How does a binder grip a surface where charged and greasy side chains sit side by side? This site on a DsrE family protein from an unclassified Caldivirga mixes lysines and aspartates with leucines across helices and loops, and covering a charge without giving it a partner is usually costly.

Target: MVKVLFLIMSGDQKMDLALRMAAASVANKRFDDLKVIFFGPSQERLLNLQGQAKEDFDMLLKSGNVDSACVNYAKGKGIDSSLLKLKLDLKPAGDRLAYYVNNGYQVLTF

Starting nanobody: QVQLVESGGGLVQPGRSLRLSCAASGYNIEYFSTAWYRQAPGKQRELVASIIGEDDISYADSVKGRFTISRDNGKNTVYLQMNSLKPEDTAVYYCNVGRDEYWGQGTQVTVSS

This is the structural model for those sequences.
Amino acid sequence: MVKVLFLIMSGDQKMDLALRMAAASVANKRFDDLKVIFFGPSQERLLNLQGQAKEDFDMLLKSGNVDSACVNYAKGKGIDSSLLKLKLDLKPAGDRLAYYVNNGYQVLTF
Amino acid sequence: QVQLVESGGGLVQPGRSLRLSCAASGYNIEYFSTAWYRQAPGKQRELVASIIGEDDISYADSVKGRFTISRDNGKNTVYLQMNSLKPEDTAVYYCNVGRDEYWGQGTQVTVSS
């Protein structure tokens, strides 16, 4: 089985579907590993996530499947402190993307 | 890249104190989860203390009230103040940054008469 990176950029229902798919994929062991990076508008939507999408995010975070949200975007939007309160790490998204690609992860973008 | 340098370990008598330091370079530790783990001979590595997010601090039950984790963002350093040390605290202590991503080399703490 392969390793995948979910690069979630969209700040709308596409993100909610990506979280649903990621959480289900982890629960059903569809991949050898699954990691999530939030980059861009999705980071803003995290602050107001509700319902199933919130549950899916919380499960992914607790199970160690969330790598980070982008530090530069967060600082540029003034939401870095708010994202830290969600217990996220903030990392340079480009460096993290490169790390996963160089380690054999296939990238799926949302 | 993140580099982690641990220091402050050693041999001490029971009841004494030690302060471990983990100096980080490459990234600002303010934005990462930071933690101290320990591993005694023949045992699994266990979480001792963590700082997650802005100020979410947790301790293992065995060290609560005796150990204090802190960080100095200006020095990019995380600390573990270990008071009232017991022989059971003997272990190699590891600094961890970014959850599973970055680990220090470990520093030995030995508590013995």

All structures and binding outcomes here are computed predictions, not observations. Numbering runs sequentially along each chain, with no antibody scheme. Residues are the binder's unless marked as the target's.

## Variant 1

Do E30D and Y31L together improve binding?

Result: No, a regression is predicted. In CDR1, E30 only grazes target L84, while Y31 rests against target V71, K75, L84 and L90 and hydrogen-bonds to target D80. The variant cannot be placed reliably, so its contacts are unknown. The start remains the running best.

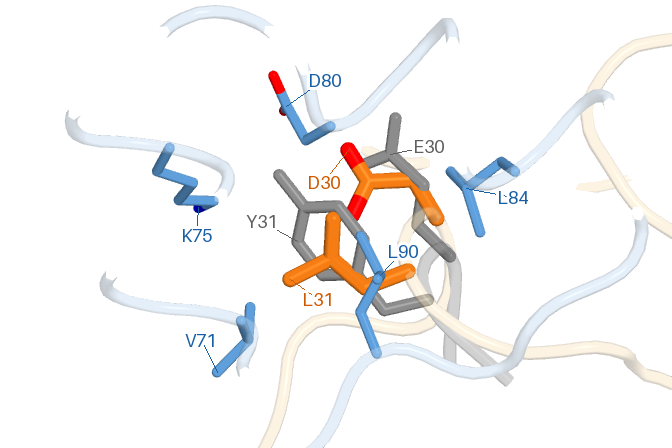
Y31L and E30D near target V71, K75, D80, L84 and L90, with old side chains gray, new ones orange and target residues blue. These views use one predicted model apiece and draw its polar contacts as dashes; some don't hold up in repeat predictions, and the text doesn't count them.

## Variant 2

Do Y31F and S33Y make the binder stickier?

Result: No, less sticky in the model. Phenylalanine lacks the hydroxyl of Y31, and a bulky ring replaces S33, which hydrogen-bonds to target D89. Either could matter, but the modelled complex is too uncertain to say. Both are dropped.

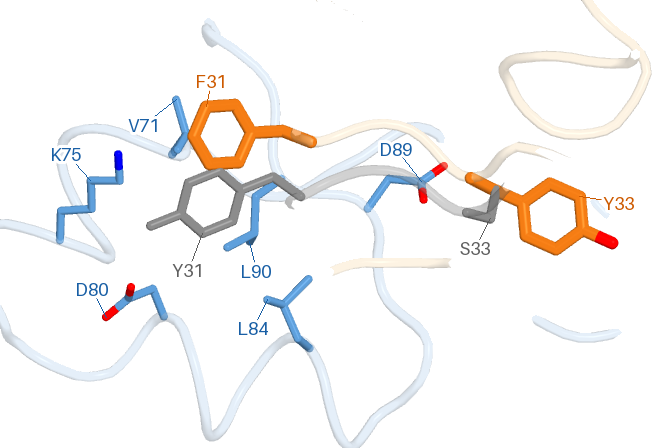
Y31F and S33Y near target D80, D89 and L90.

## Variant 3

Is a variant with F32K and E101Q worth synthesizing for tighter binding?

Result: No, it is expected to bind worse. F32 lies against target K91, and E101 in CDR3 forms salt bridges with target K91 and R96. Adding a positive charge and removing a negative one plausibly suits neither, though no dependable structure emerges. Neither is kept.

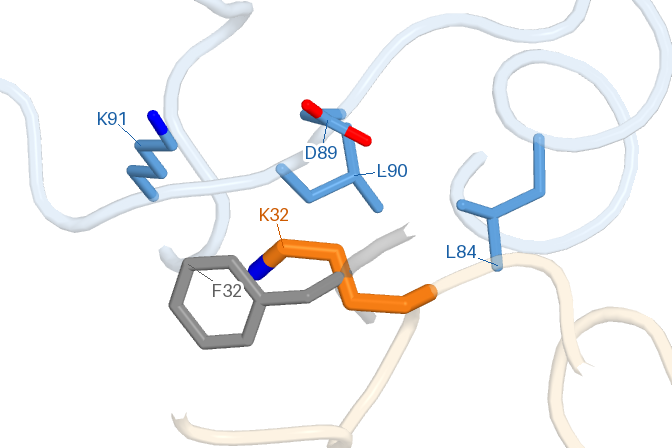
F32K near target D89, L90 and K91.

## Variant 4

Does E54L raise, lower or preserve binding?

Result: It raises predicted binding. In CDR2, the glutamate only brushes target S81, L84 and K85. Leucine settles against target L84 and K85, and its backbone hydrogen-bonds to that of target L84. Shedding a poorly paired charge may let the loop approach this helix. This becomes the running best.

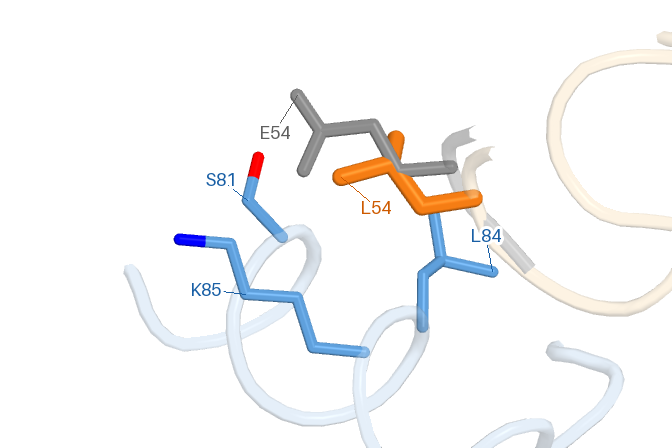
E54L near target S81, L84 and K85.

## Variant 5

What is the best estimate for G98S with D100G?

Result: Binding strengthens, by this estimate. G98 in CDR3 hardly reaches target D89 and K91, whereas serine hydrogen-bonds to that lysine. Position 100 makes no lasting contact before or after. The new bond may help, but the credit cannot be divided. Both changes join the running best.

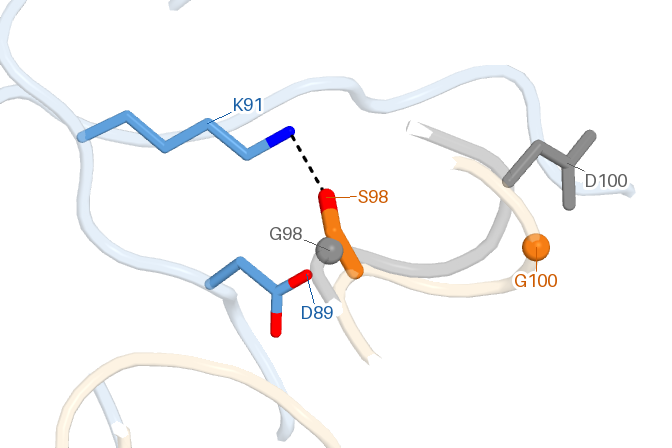
G98S and D100G near target D89 and K91.

## Variant 6

Y31W with L54I: keep or toss?

Result: Toss; predicted binding worsens greatly. Tryptophan still touches target V71 and L90 but loses the tyrosine's contacts with target D80 and L84. Isoleucine retains target K85 but loses both packing and the backbone bond with target L84. A larger ring or branching near the backbone could be responsible.

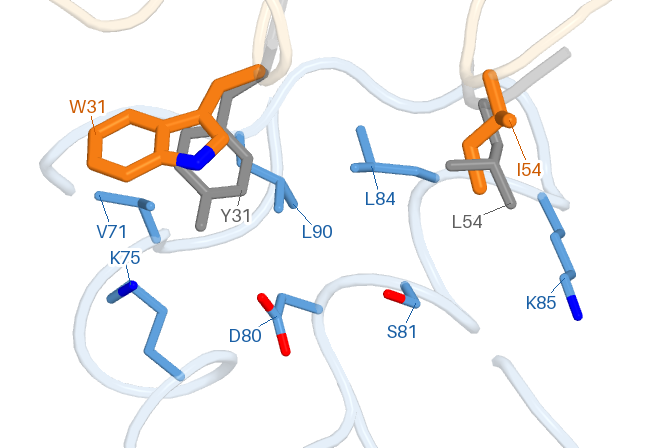
Y31W and L54I near target V71, D80, L84, K85 and L90.

## Variant 7

Is R99A an improvement?

Result: No, the model predicts a regression. This CDR3 arginine hydrogen-bonds to the backbone of target K87 and forms a salt bridge with target D89. Alanine, short and uncharged, does neither, which probably explains the loss. R99 stays.

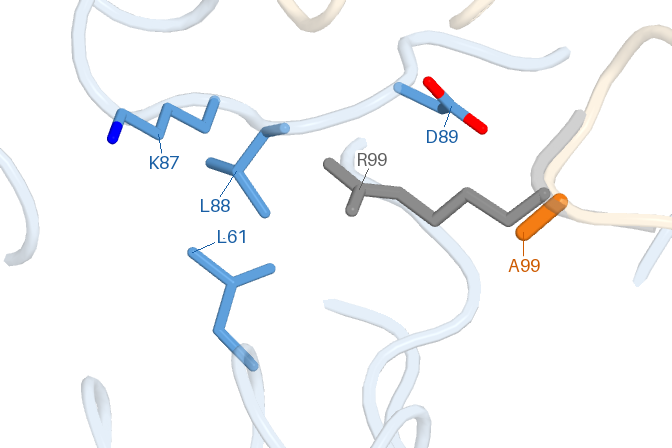
R99A near target K87, L88 and D89.

## Variant 8

Does E101F make the binder stickier?

Result: No, it is predicted to be far less sticky. Phenylalanine meets target Y99 but gives up the salt bridges with target K91 and R96. Those apparently outweigh both the new contact and any repulsion between the glutamate and nearby target D67. E101 stays.

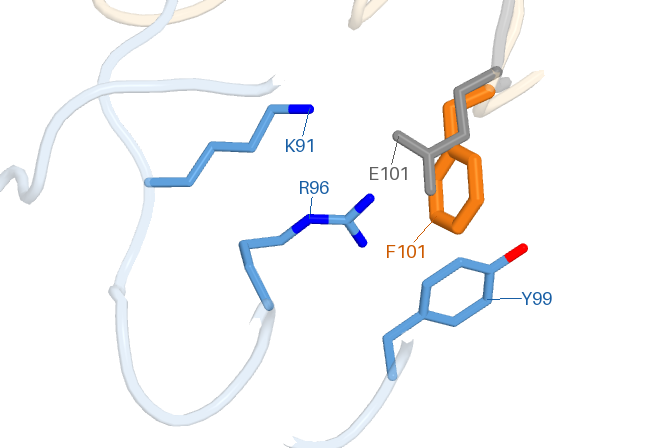
E101F near target K91, R96 and Y99.

## Variant 9

Is L54A worth synthesizing for tighter binding?

Result: Probably not; computed binding looks about unchanged. Alanine retains the backbone bond to target L84 and still packs against target L84 and K85. The earlier gain thus seems to owe more to replacing glutamate than to leucine's bulk. The running best retains L54.

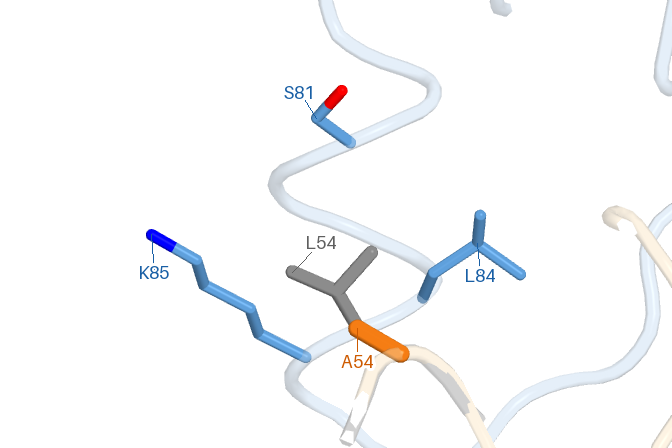
L54A near target S81, L84 and K85.

## Variant 10

Does F32L raise, lower or preserve binding?

Result: It raises predicted binding substantially. Phenylalanine packs against target K91 alone, while leucine lies against both target D89 and K91. A smaller, more flexible side chain may fit this loop better. The gain comes even though Y31 loses its hydrogen bond to target D80. F32L joins the running best.

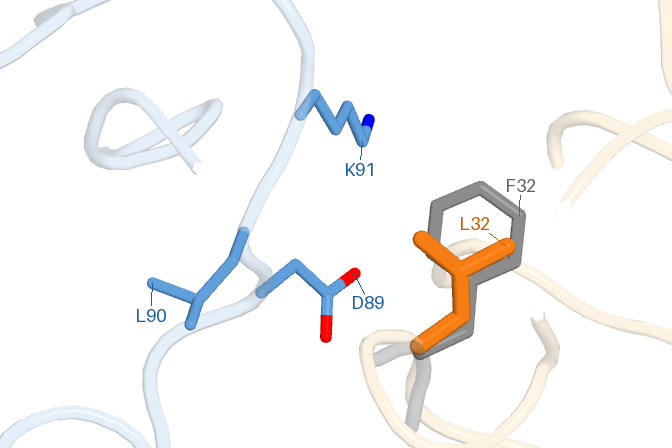
F32L near target D89, L90 and K91.

## Variant 11

What is the best estimate for E101V?

Result: Binding weakens, by this estimate. Valine forfeits the salt bridges with target K91 and R96 and finds no stable contact instead. With small and large nonpolar replacements both faring worse, the negative charge is probably what counts. E101 stays.

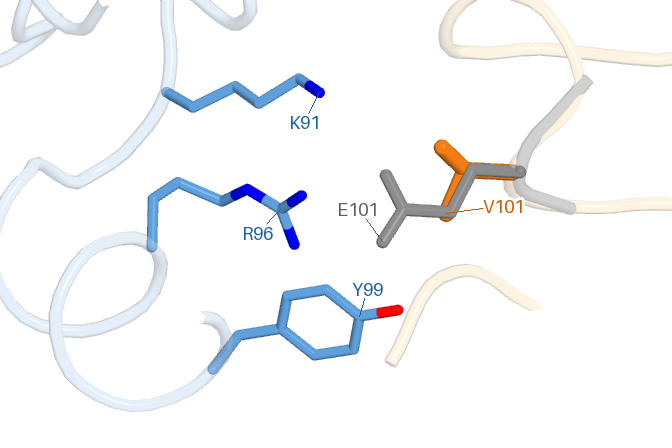
E101V near target K91, R96 and Y99.

## Variant 12

S58D: keep or toss?

Result: Either; predicted binding is about the same. Neither serine nor aspartate at this CDR2 position makes lasting contact with the target, so the added charge seems to find no partner. The running best retains S58.

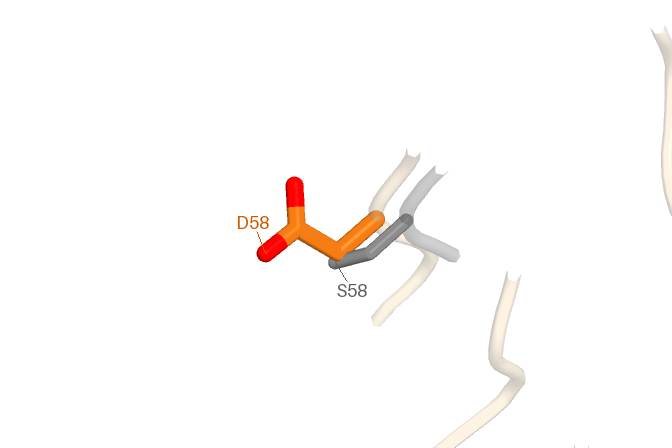
S58D, with no target residue close enough to draw.

## Variant 13

Does Y27F improve binding?

Result: No, a regression is computed. Y27 in CDR1 hydrogen-bonds to the backbone of target L90 and rests on target P92. Phenylalanine holds neither contact, suggesting that the hydroxyl anchors the ring. Y31 regains target K75 and D80, but D55 loses a salt bridge with target K85. Y27 stays.

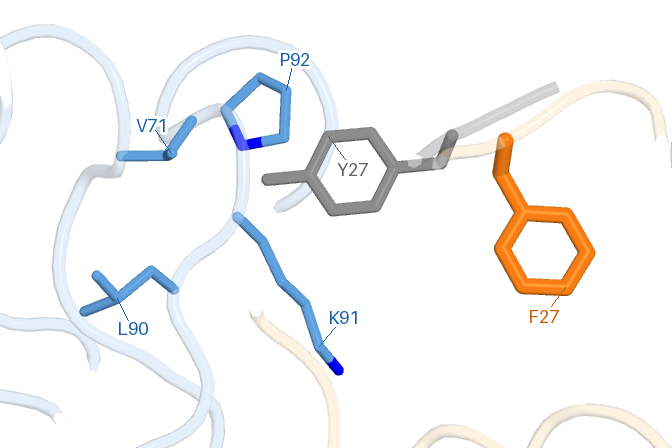
Y27F near target L90, K91 and P92.

## Variant 14

Do Y31H and D56E make the binder stickier?

Result: No, less sticky by prediction. Histidine preserves the contacts with target V71 and L90, and glutamate preserves the CDR2 salt bridge with target K87, so local contacts do not explain the decline. Elsewhere, the bonds from Y27 to target L90 and from D55 to target K85 disappear, which may contribute. Both changes are dropped.

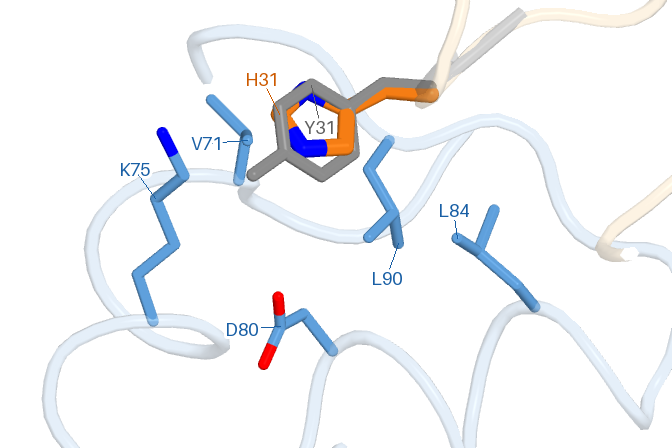
Y31H near target V71, L84 and L90.

## Variant 15

Is Y102R worth synthesizing for tighter binding?

Result: No, it is expected to bind worse. This CDR3 tyrosine only skims target R96, and arginine makes no stable contact. Although Y31 regains target K75 and D80, Y27 loses its bond to target L90 and R99 its salt bridge with target D89. Repulsion from target R96 might shift the binder. Y102 stays.

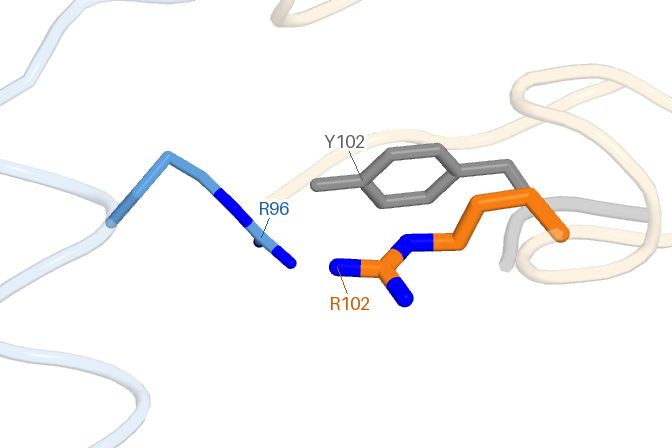
Y102R near target R96.

## Variant 16

Does Y31S raise, lower or preserve binding?

Result: It lowers predicted binding. Serine keeps the backbone bond to target L90 and adds another hydrogen bond there, but no longer reaches target V71. The bonds from Y27 to target L90 and D55 to target K85 go too, despite new contacts, including an E30 salt bridge with target K75. The tyrosine ring may help seat the binder, and it stays.

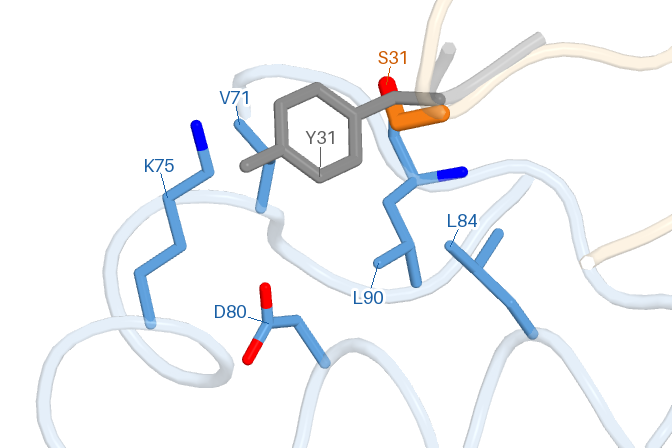
Y31S near target V71, K75 and L90.

## The overall best

Variant 10 is the overall best, carrying F32L, E54L, G98S and D100G. Its interface is modelled confidently, and it is predicted to bind far better than the start.

Final sequence: QVQLVESGGGLVQPGRSLRLSCAASGYNIEYLSTAWYRQAPGKQRELVASIIGLDDISYADSVKGRFTISRDNGKNTVYLQMNSLKPEDTAVYYCNVSRGEYWGQGTQVTVSS

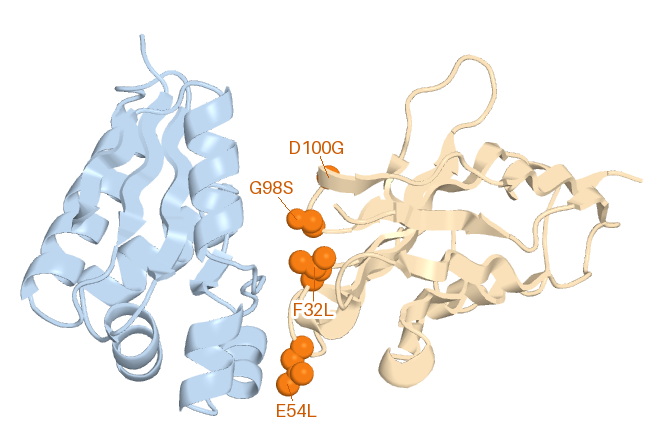
The final complex, with the target pale blue, the binder pale orange and side chains that differ from the start as orange spheres.

## What this target wants

The predictions favor a binder that follows the target loop from K87 to P92, hydrogen-bonding to its backbone and pairing its charges. In CDR1, that means tyrosine at 27 for target L90 and P92, tyrosine at 31 for target V71 and L90, and leucine rather than phenylalanine at 32. S33 bonds to target D89, though it is never tested alone.

In CDR2, leucine or alanine at 54 suits target L84 and K85, while D55 and D56 pair with target K85 and K87, and I52 packs against the latter. In CDR3, the predictions favor arginine at 99 for target D89 and glutamate at 101 for target K91 and R96. S98 also bonds to target K91, but its benefit is inseparable from D100G.

They argue against trading those CDR3 salt bridges for nonpolar side chains, removing the hydroxyl at 27, shrinking Y31 to serine, leaving glutamate at 54 or placing arginine at 102.